# A nanobody against a Haladaptatus YD repeat-containing protein

The surface this nanobody covered centred on a helix bearing acidic side chains and leucines, flanked by an N-terminal loop and a short strand. It belongs to a YD repeat-containing protein from Haladaptatus. Structures and outcomes here all came from computation, so a gain or loss reflects a prediction about the interface, not a measured affinity.

Target, possibly a single domain: MPHRDSDYTPLSPMATEALTHLRTRFGSSESFTYEQAGRVLREHDIESVLVDDLLETLLLRGYLYEVGDNLRITD

Starting nanobody: QVQLVESGGGLVQAGGSLRLSCAASGRTFGINAMGWFRQAPGKEREFVAVVSRSGSYTDYAHSVKGRFTISRDNAKNTVYLQMNSLKPEDTAVYYCAVLVRLSSSSREKYWGQGTQVTVSS

Folding the sequences together gives this model.
């Protein structure tokens, strides 16, 4: 389904893969740490050098957001 | 506290070029991802482009791919948007957004004030 905040522009394949792994591991209302998110991505063979880049992109584009010191997935 | 200053907007003919700049200043543990969004009158703000802290990851909205290029200068904490082959449909207020590291464990998204880009036919 299209999102109002993007002109139906999808994430890149790499960022989509990362988001998919997070959605599979964490529920829509579940809070998790940045470290937990990074661990999930590394467990799915995303290179450590890219993990921060992808999480930061997801945060900036609004697919993740911060709640206190934790993150949640935007629905 | 972080301040963002955009510049480089203006009026340009279709087919022309503009370069936007956004400089971040203030107290931070670092500037992480930076990007550009835009909002045309009566529309929702939309994603334009993003660049990661290292510069190794970039992405663009489909409507601007091949015409716009995002880049950053980490020494100046500045992100740029080179806009070529501009179309009237690119007319909007352009906002920079930056993910600012406030501590070892927290980040916050900050928005600039916006700079107007108007493309006339």
């Amino acid at each position: 389904m299209p999102h109002r905040d993007s002109d139906y522009t999808p994430l890149s394949p790499m960022a989509t893969e990362a988001l998919t792994h997070l959605r599979t591991r964490f529920g829509s209302s579940e809070s998790f740490t940045y470290e937990q998110a990074g661990r999930v991505l590394r467990e799915h063979d995303i290179e450590s050098v890219l993990v921060d880049d992808l999480l930061e992109t997801l945060l900036l584009r609004g697919y993740l957001y911060e709640v206190g010191d934790n993150l949640r997935i935007t629905d | 506290q972080v301040q963002l200053v955009e510049s480089g907007g203006g009026l340009v003919q279709a087919g022309g070029s503009l370069r936007l700049s956004c400089a971040a200043s203030g107290r931070t543990f670092g500037i992480n991802a930076m990007g550009w969004f835009r909002q045309a009158p009566g529309k929702e703000r939309e994603f334009v482009a993003v660049v990661s802290r290292s510069g190794s990851y970039t992405d663009y909205a489909h409507s601007v791919k091949g015409r716009f290029t995002i880049s950053r200068d980490n020494a100046k904490n500045t992100v740029y948007l080179q806009m070529n082959s501009l179309k009237p449909e690119d007319t909007a207020v352009y906002y920079c957004a930056v993910l600012v590291r406030l501590s070892s464990s927290s980040r916050e998204k900050y928005w600039g004030q916006g700079t107007q880009v108007t493309v006339s036919s």

Numbering runs sequentially along each chain, without an antibody scheme. A script made each candidate by mutating the current lead, initially the starting nanobody. Mutations always refer to the binder.

## CDR2 and CDR3 around the target helix

The first candidate combined D59Y and L99H. In CDR2, Asp59 had hydrogen-bonded to the backbone of target Ser12, while Leu99 in CDR3 lay against target Glu56 and Leu59. The predicted loss was large. No reliable binding pose emerged, leaving it unclear whether the bulky tyrosine, the more polar histidine or both were responsible.

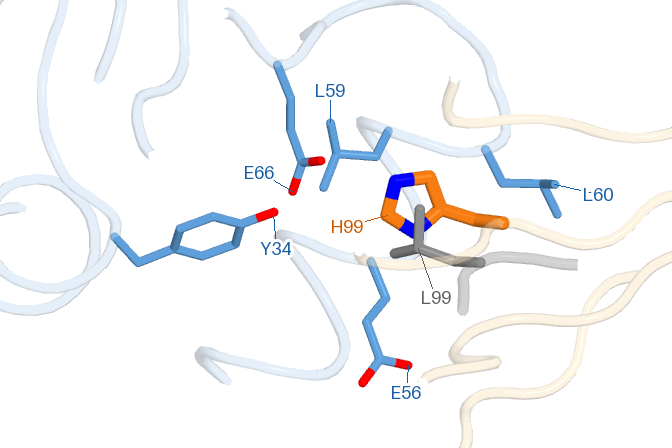
L99H near target Glu56, Leu59 and Leu60, with the old side chain gray, the new one orange and target residues blue. The close-ups each come from a single predicted structure, whose polar contacts are dashed; the text counts only contacts that most of the models share.

Next came D59N with R107G. Asp59 had its bond to target Ser12, and Arg107 in CDR3 rested on target Tyr34 while its backbone bonded to Glu66. This pair came out far behind in the prediction and could not be placed with confidence. Glycine may have cost packing and loosened the loop, but removing the aspartate's charge could also have mattered.

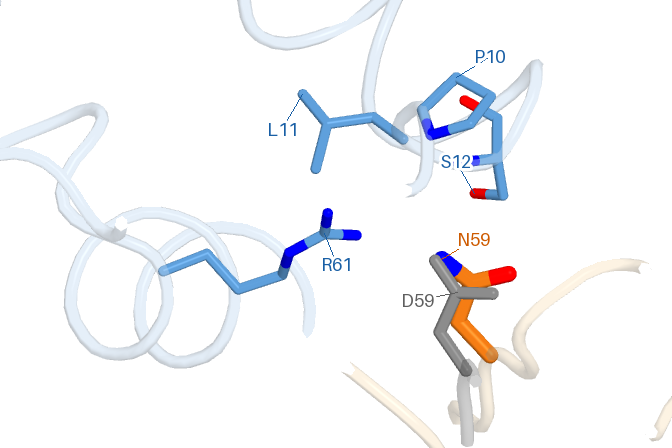
D59N beside target Pro10, Leu11, Ser12 and Arg61.

S105R replaced a CDR3 serine that only grazed target Asp69. The result was a predicted loss. Arginine leaned on Asp69 without forming a salt bridge, and binder Asp59 picked up packing against target Ser12, so the contacts offered no clear explanation.

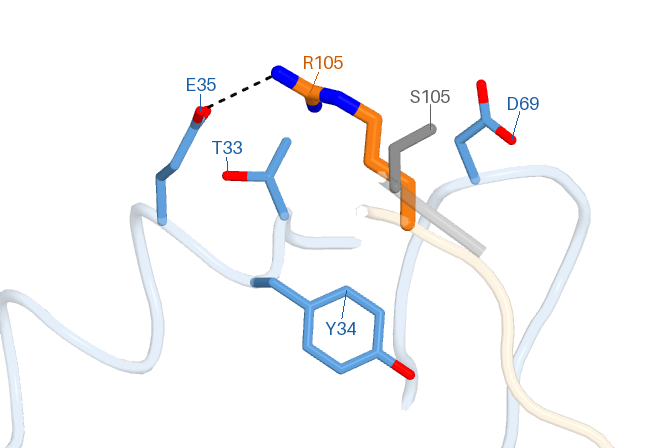
S105R with target Tyr34, Glu35 and Asp69.

## CDR1 and CDR3 at the helix and strand

A33H was paired with S106H. In CDR1, Ala33 had touched target Glu56 and Leu60 and bonded to Glu56 through its backbone; Ser106 in CDR3 scarcely reached target Glu66 and Asp69. The candidate came out ahead in the prediction and became the current lead. His33 lay against target Asp53, Glu56 and Thr57, hydrogen-bonding to Thr57 and the Asp53 backbone, while His106 bonded to target Glu66. Either larger side chain may have helped by spanning a gap.

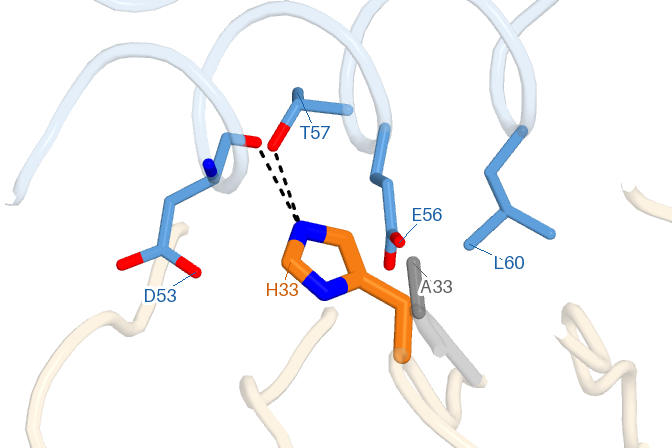
A33H facing target Asp53, Glu56, Thr57 and Leu60.

L99T and S104H then changed Leu99, which sat against target Glu56, and Ser104, which brushed target Tyr34. A large predicted loss followed. Thr99 hydrogen-bonded to target Glu56 and touched Leu59 and Leu60, while His104 stayed peripheral. Possibly the new bond could not compensate for losing leucine's longer nonpolar side chain.

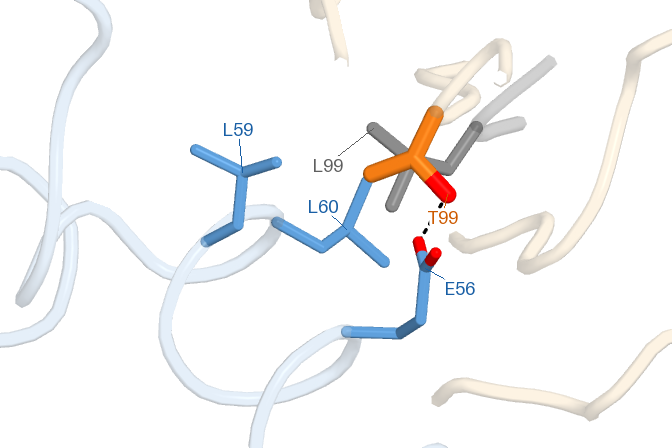
L99T beside target Glu56, Leu59 and Leu60.

Another candidate joined D59N to V98I. In the current lead, Asp59 formed a salt bridge with target Arg61, and Val98 hardly met target Leu60. The prediction put it far behind, with no dependable pose. Every candidate that removed Asp59 lost heavily, suggesting a role for its charge, though each carried another mutation too.

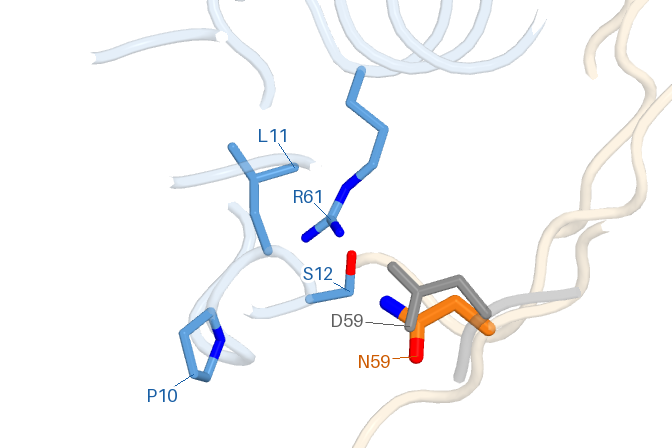
D59N near target Ser12 and Arg61.

## Around the edges of the site

K109M altered the CDR3 lysine that lay on target Leu60 and hydrogen-bonded to its backbone. Alone, it produced a large predicted loss, and the complex had no trustworthy pose. Methionine offers similar length but cannot donate a side-chain hydrogen bond, so lysine's charged tip was probably important.

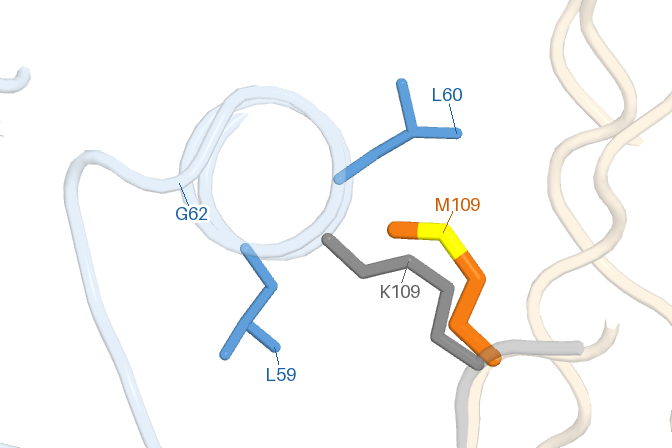
K109M with target Leu59, Leu60 and Gly62.

G55T changed a CDR2 glycine with no persistent target contact. It gave a predicted gain and was carried forward. Threonine made no lasting contact either; it might have restricted the loop's shape, but the contacts did not explain the gain.

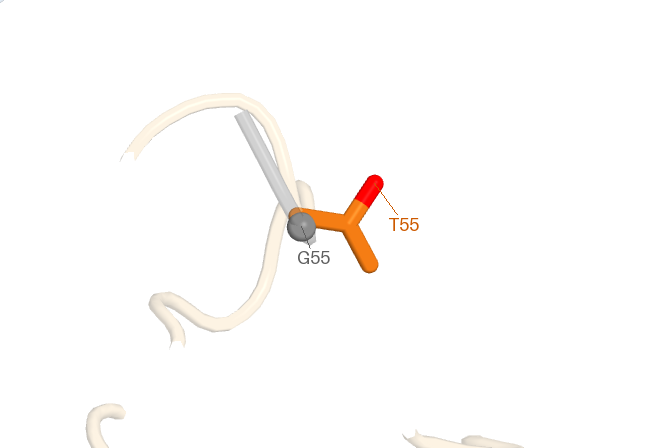
G55T, with no target residue near enough to draw.

S105T modified a serine now resting against target Asp69. The prediction was essentially unchanged, so the current lead kept serine. Threonine held that contact and added a hydrogen bond to Asp69, apparently of little net value.

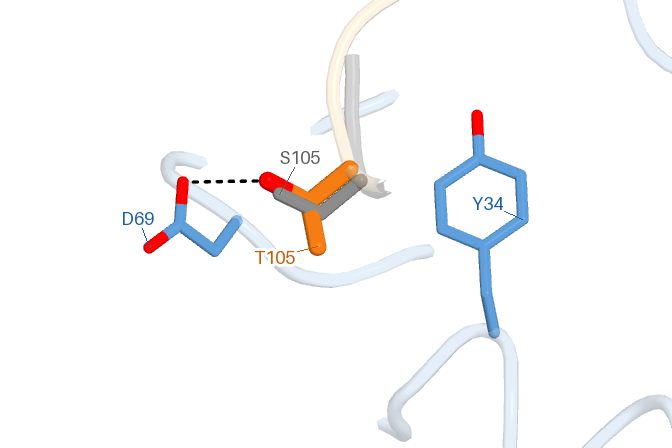
S105T near target Tyr34 and Asp69.

## The helix face and the Asp69 loop

H33L and R107Y came together. His33 had contacted and hydrogen-bonded to target Asp53, Glu56 and Thr57. Arg107 had touched target Tyr34, formed a salt bridge with Glu56 and bonded through its backbone to Glu66. A predicted gain made this the current lead.

Leu33 kept the backbone bond to target Glu56 and covered Glu56, Thr57 and Leu60. Tyr107 spread across target Tyr34, Glu56 and Leu59, hydrogen-bonding to Glu56 and retaining the Glu66 bond. Binder Arg101 also gained a salt bridge to target Asp52. Better coverage of the helix's leucines plausibly helped, though the credit could not be divided here.

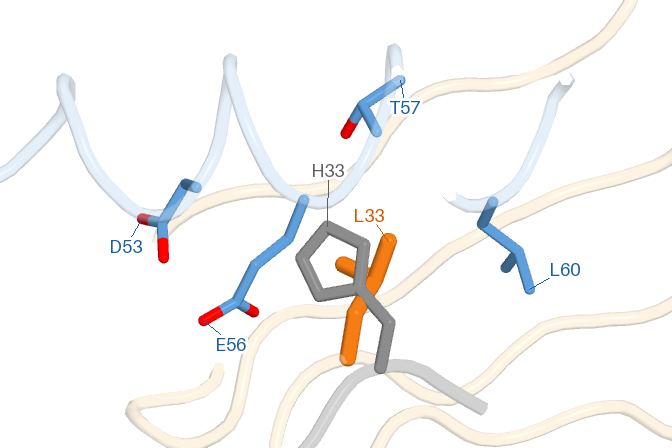
H33L against target Asp53, Glu56, Thr57 and Leu60.

S105T was tried in this background, where serine already touched and hydrogen-bonded to target Asp69. It came out about level in the prediction and was not kept. Threonine made the same contacts, suggesting that either small hydroxyl side chain would serve.

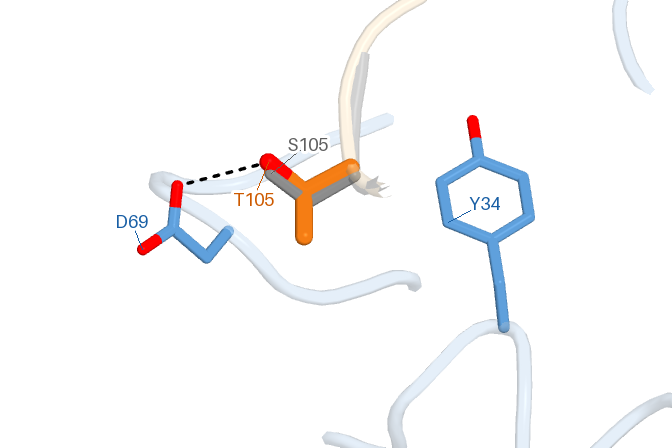
S105T alongside target Tyr34 and Asp69.

L33E with Y57V changed Leu33, on target Glu56, Thr57 and Leu60, and CDR2's Tyr57, on target Leu50, Asp53 and Leu54. The pair fell far behind in the prediction. Glu33 bonded to target Thr57 but brought negative charge close to Glu56, and Val57 no longer reached target Leu50. Repulsion and lost packing could both have contributed.

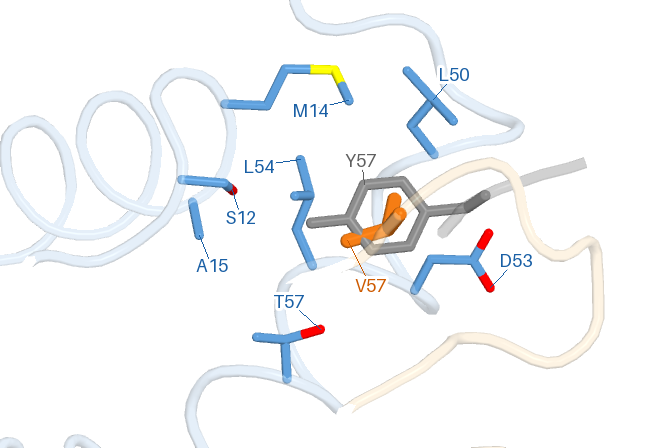
Y57V among target Leu50, Asp53, Leu54 and Thr57.

Y107K replaced the tyrosine lying across target Tyr34, Glu56 and Leu59. The predicted loss was large. Lysine formed salt bridges with target Asp52 and Glu56 but missed Leu59, and binder Arg101 lost its own bridge to Asp52. Aromatic packing seemed to suit this spot better than added positive charge, despite the acidic surroundings.

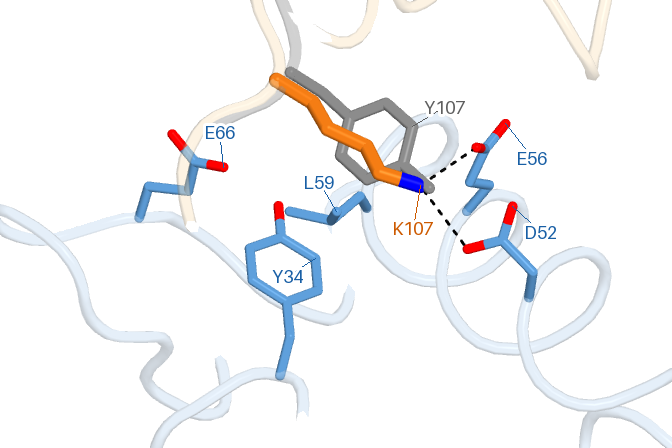
Y107K with target Tyr34, Asp52, Glu56 and Leu59.

## Around target Glu56, Leu59 and Leu60

N32L accompanied L99E. In CDR1, Asn32 had touched and hydrogen-bonded to target Glu56, while Leu99 covered target Glu56, Leu59 and Leu60. This candidate landed far behind in the prediction, without a reliable pose. Removing a hydrogen-bonding partner of Glu56, or placing another acid near it, might explain that.

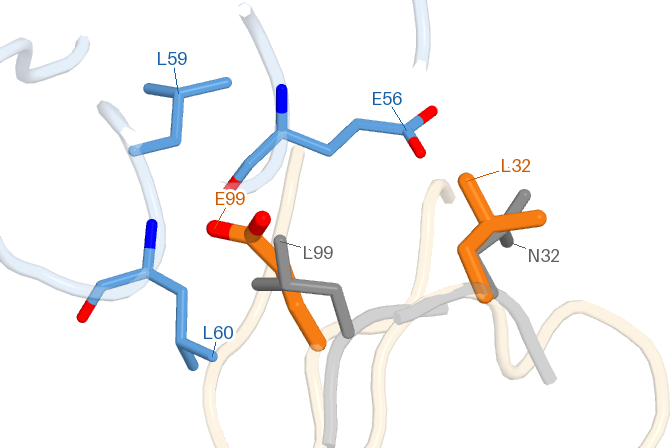
L99E and N32L around target Glu56, Leu59 and Leu60.

L99I exchanged the same leucine, on target Glu56, Leu59 and Leu60, for its isomer. It brought a large predicted loss. Isoleucine still touched the target leucines but lost Glu56, while binder Leu33 left target Leu60 and binder Arg101 lost its salt bridge. Branching closer to the backbone probably disturbed the fit, so hydrophobicity alone appeared insufficient.

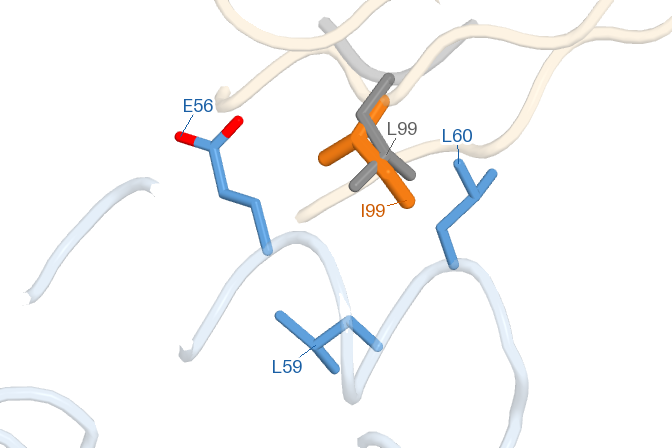
L99I facing target Glu56, Leu59 and Leu60.

L33Y and S105E changed Leu33, on target Glu56, Thr57 and Leu60, and Ser105, bonded to target Asp69. The prediction placed them far behind, and no convincing pose formed. Tyrosine may have crowded the helix, or glutamate may have repelled Asp69.

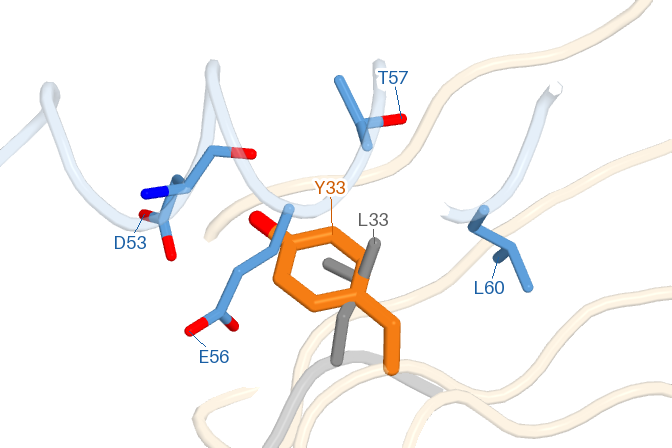
L33Y near target Asp53, Glu56, Thr57 and Leu60.

L33P with Y107R replaced Leu33, whose backbone bonded to target Glu56, and Tyr107, which covered target Tyr34, Glu56 and Leu59. The outcome was a large predicted loss. Proline, lacking a backbone NH, gave up that bond and the contact with target Thr57. Arginine regained its bridge to target Glu56 but missed Leu59. Either change could have been costly.

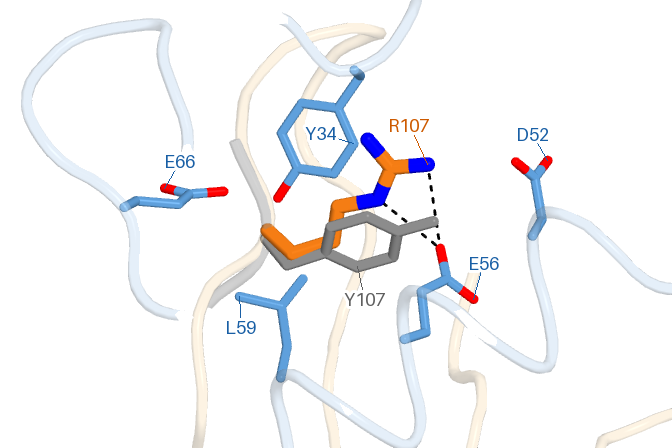
Y107R beside target Tyr34, Glu56, Leu59 and Glu66.

## The interface as a whole

The best design was the one reached with H33L and R107Y. Relative to the start it carried A33L, G55T, S106H and R107Y, and it came out far ahead in the prediction, with a confidently modelled interface.

Best design: QVQLVESGGGLVQAGGSLRLSCAASGRTFGINLMGWFRQAPGKEREFVAVVSRSTSYTDYAHSVKGRFTISRDNAKNTVYLQMNSLKPEDTAVYYCAVLVRLSSSHYEKYWGQGTQVTVSS

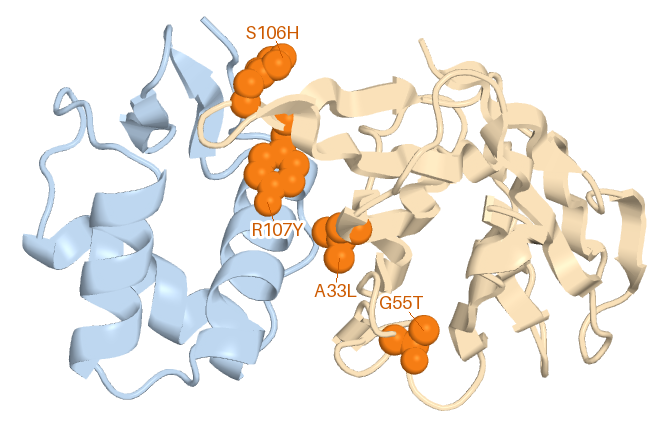
The whole complex, with the target pale blue, the binder pale orange and side chains that differ from the start as orange spheres.

The predictions favored a binder that covered target Leu59 and Leu60 while hydrogen-bonding to Glu56. On the binder, that meant leucines at 33 and 99, tyrosine at 107, Asn32 as a polar partner, and Lys109 reaching the target backbone. Around that core, the favored design had Tyr57 on the helix, Asp59 by target Ser12, Arg101 paired with target Asp52, His106 at target Glu66, and Thr55 away from direct contact. Serine or threonine served at 105.

Individually, the predictions disfavored isoleucine at 99, arginine at 105, lysine at 107 and methionine at 109. Paired mutations suggested, less certainly, avoiding acids near target Glu56 or Asp69, polar residues at 99, proline or tyrosine at 33, and replacement of Asp59.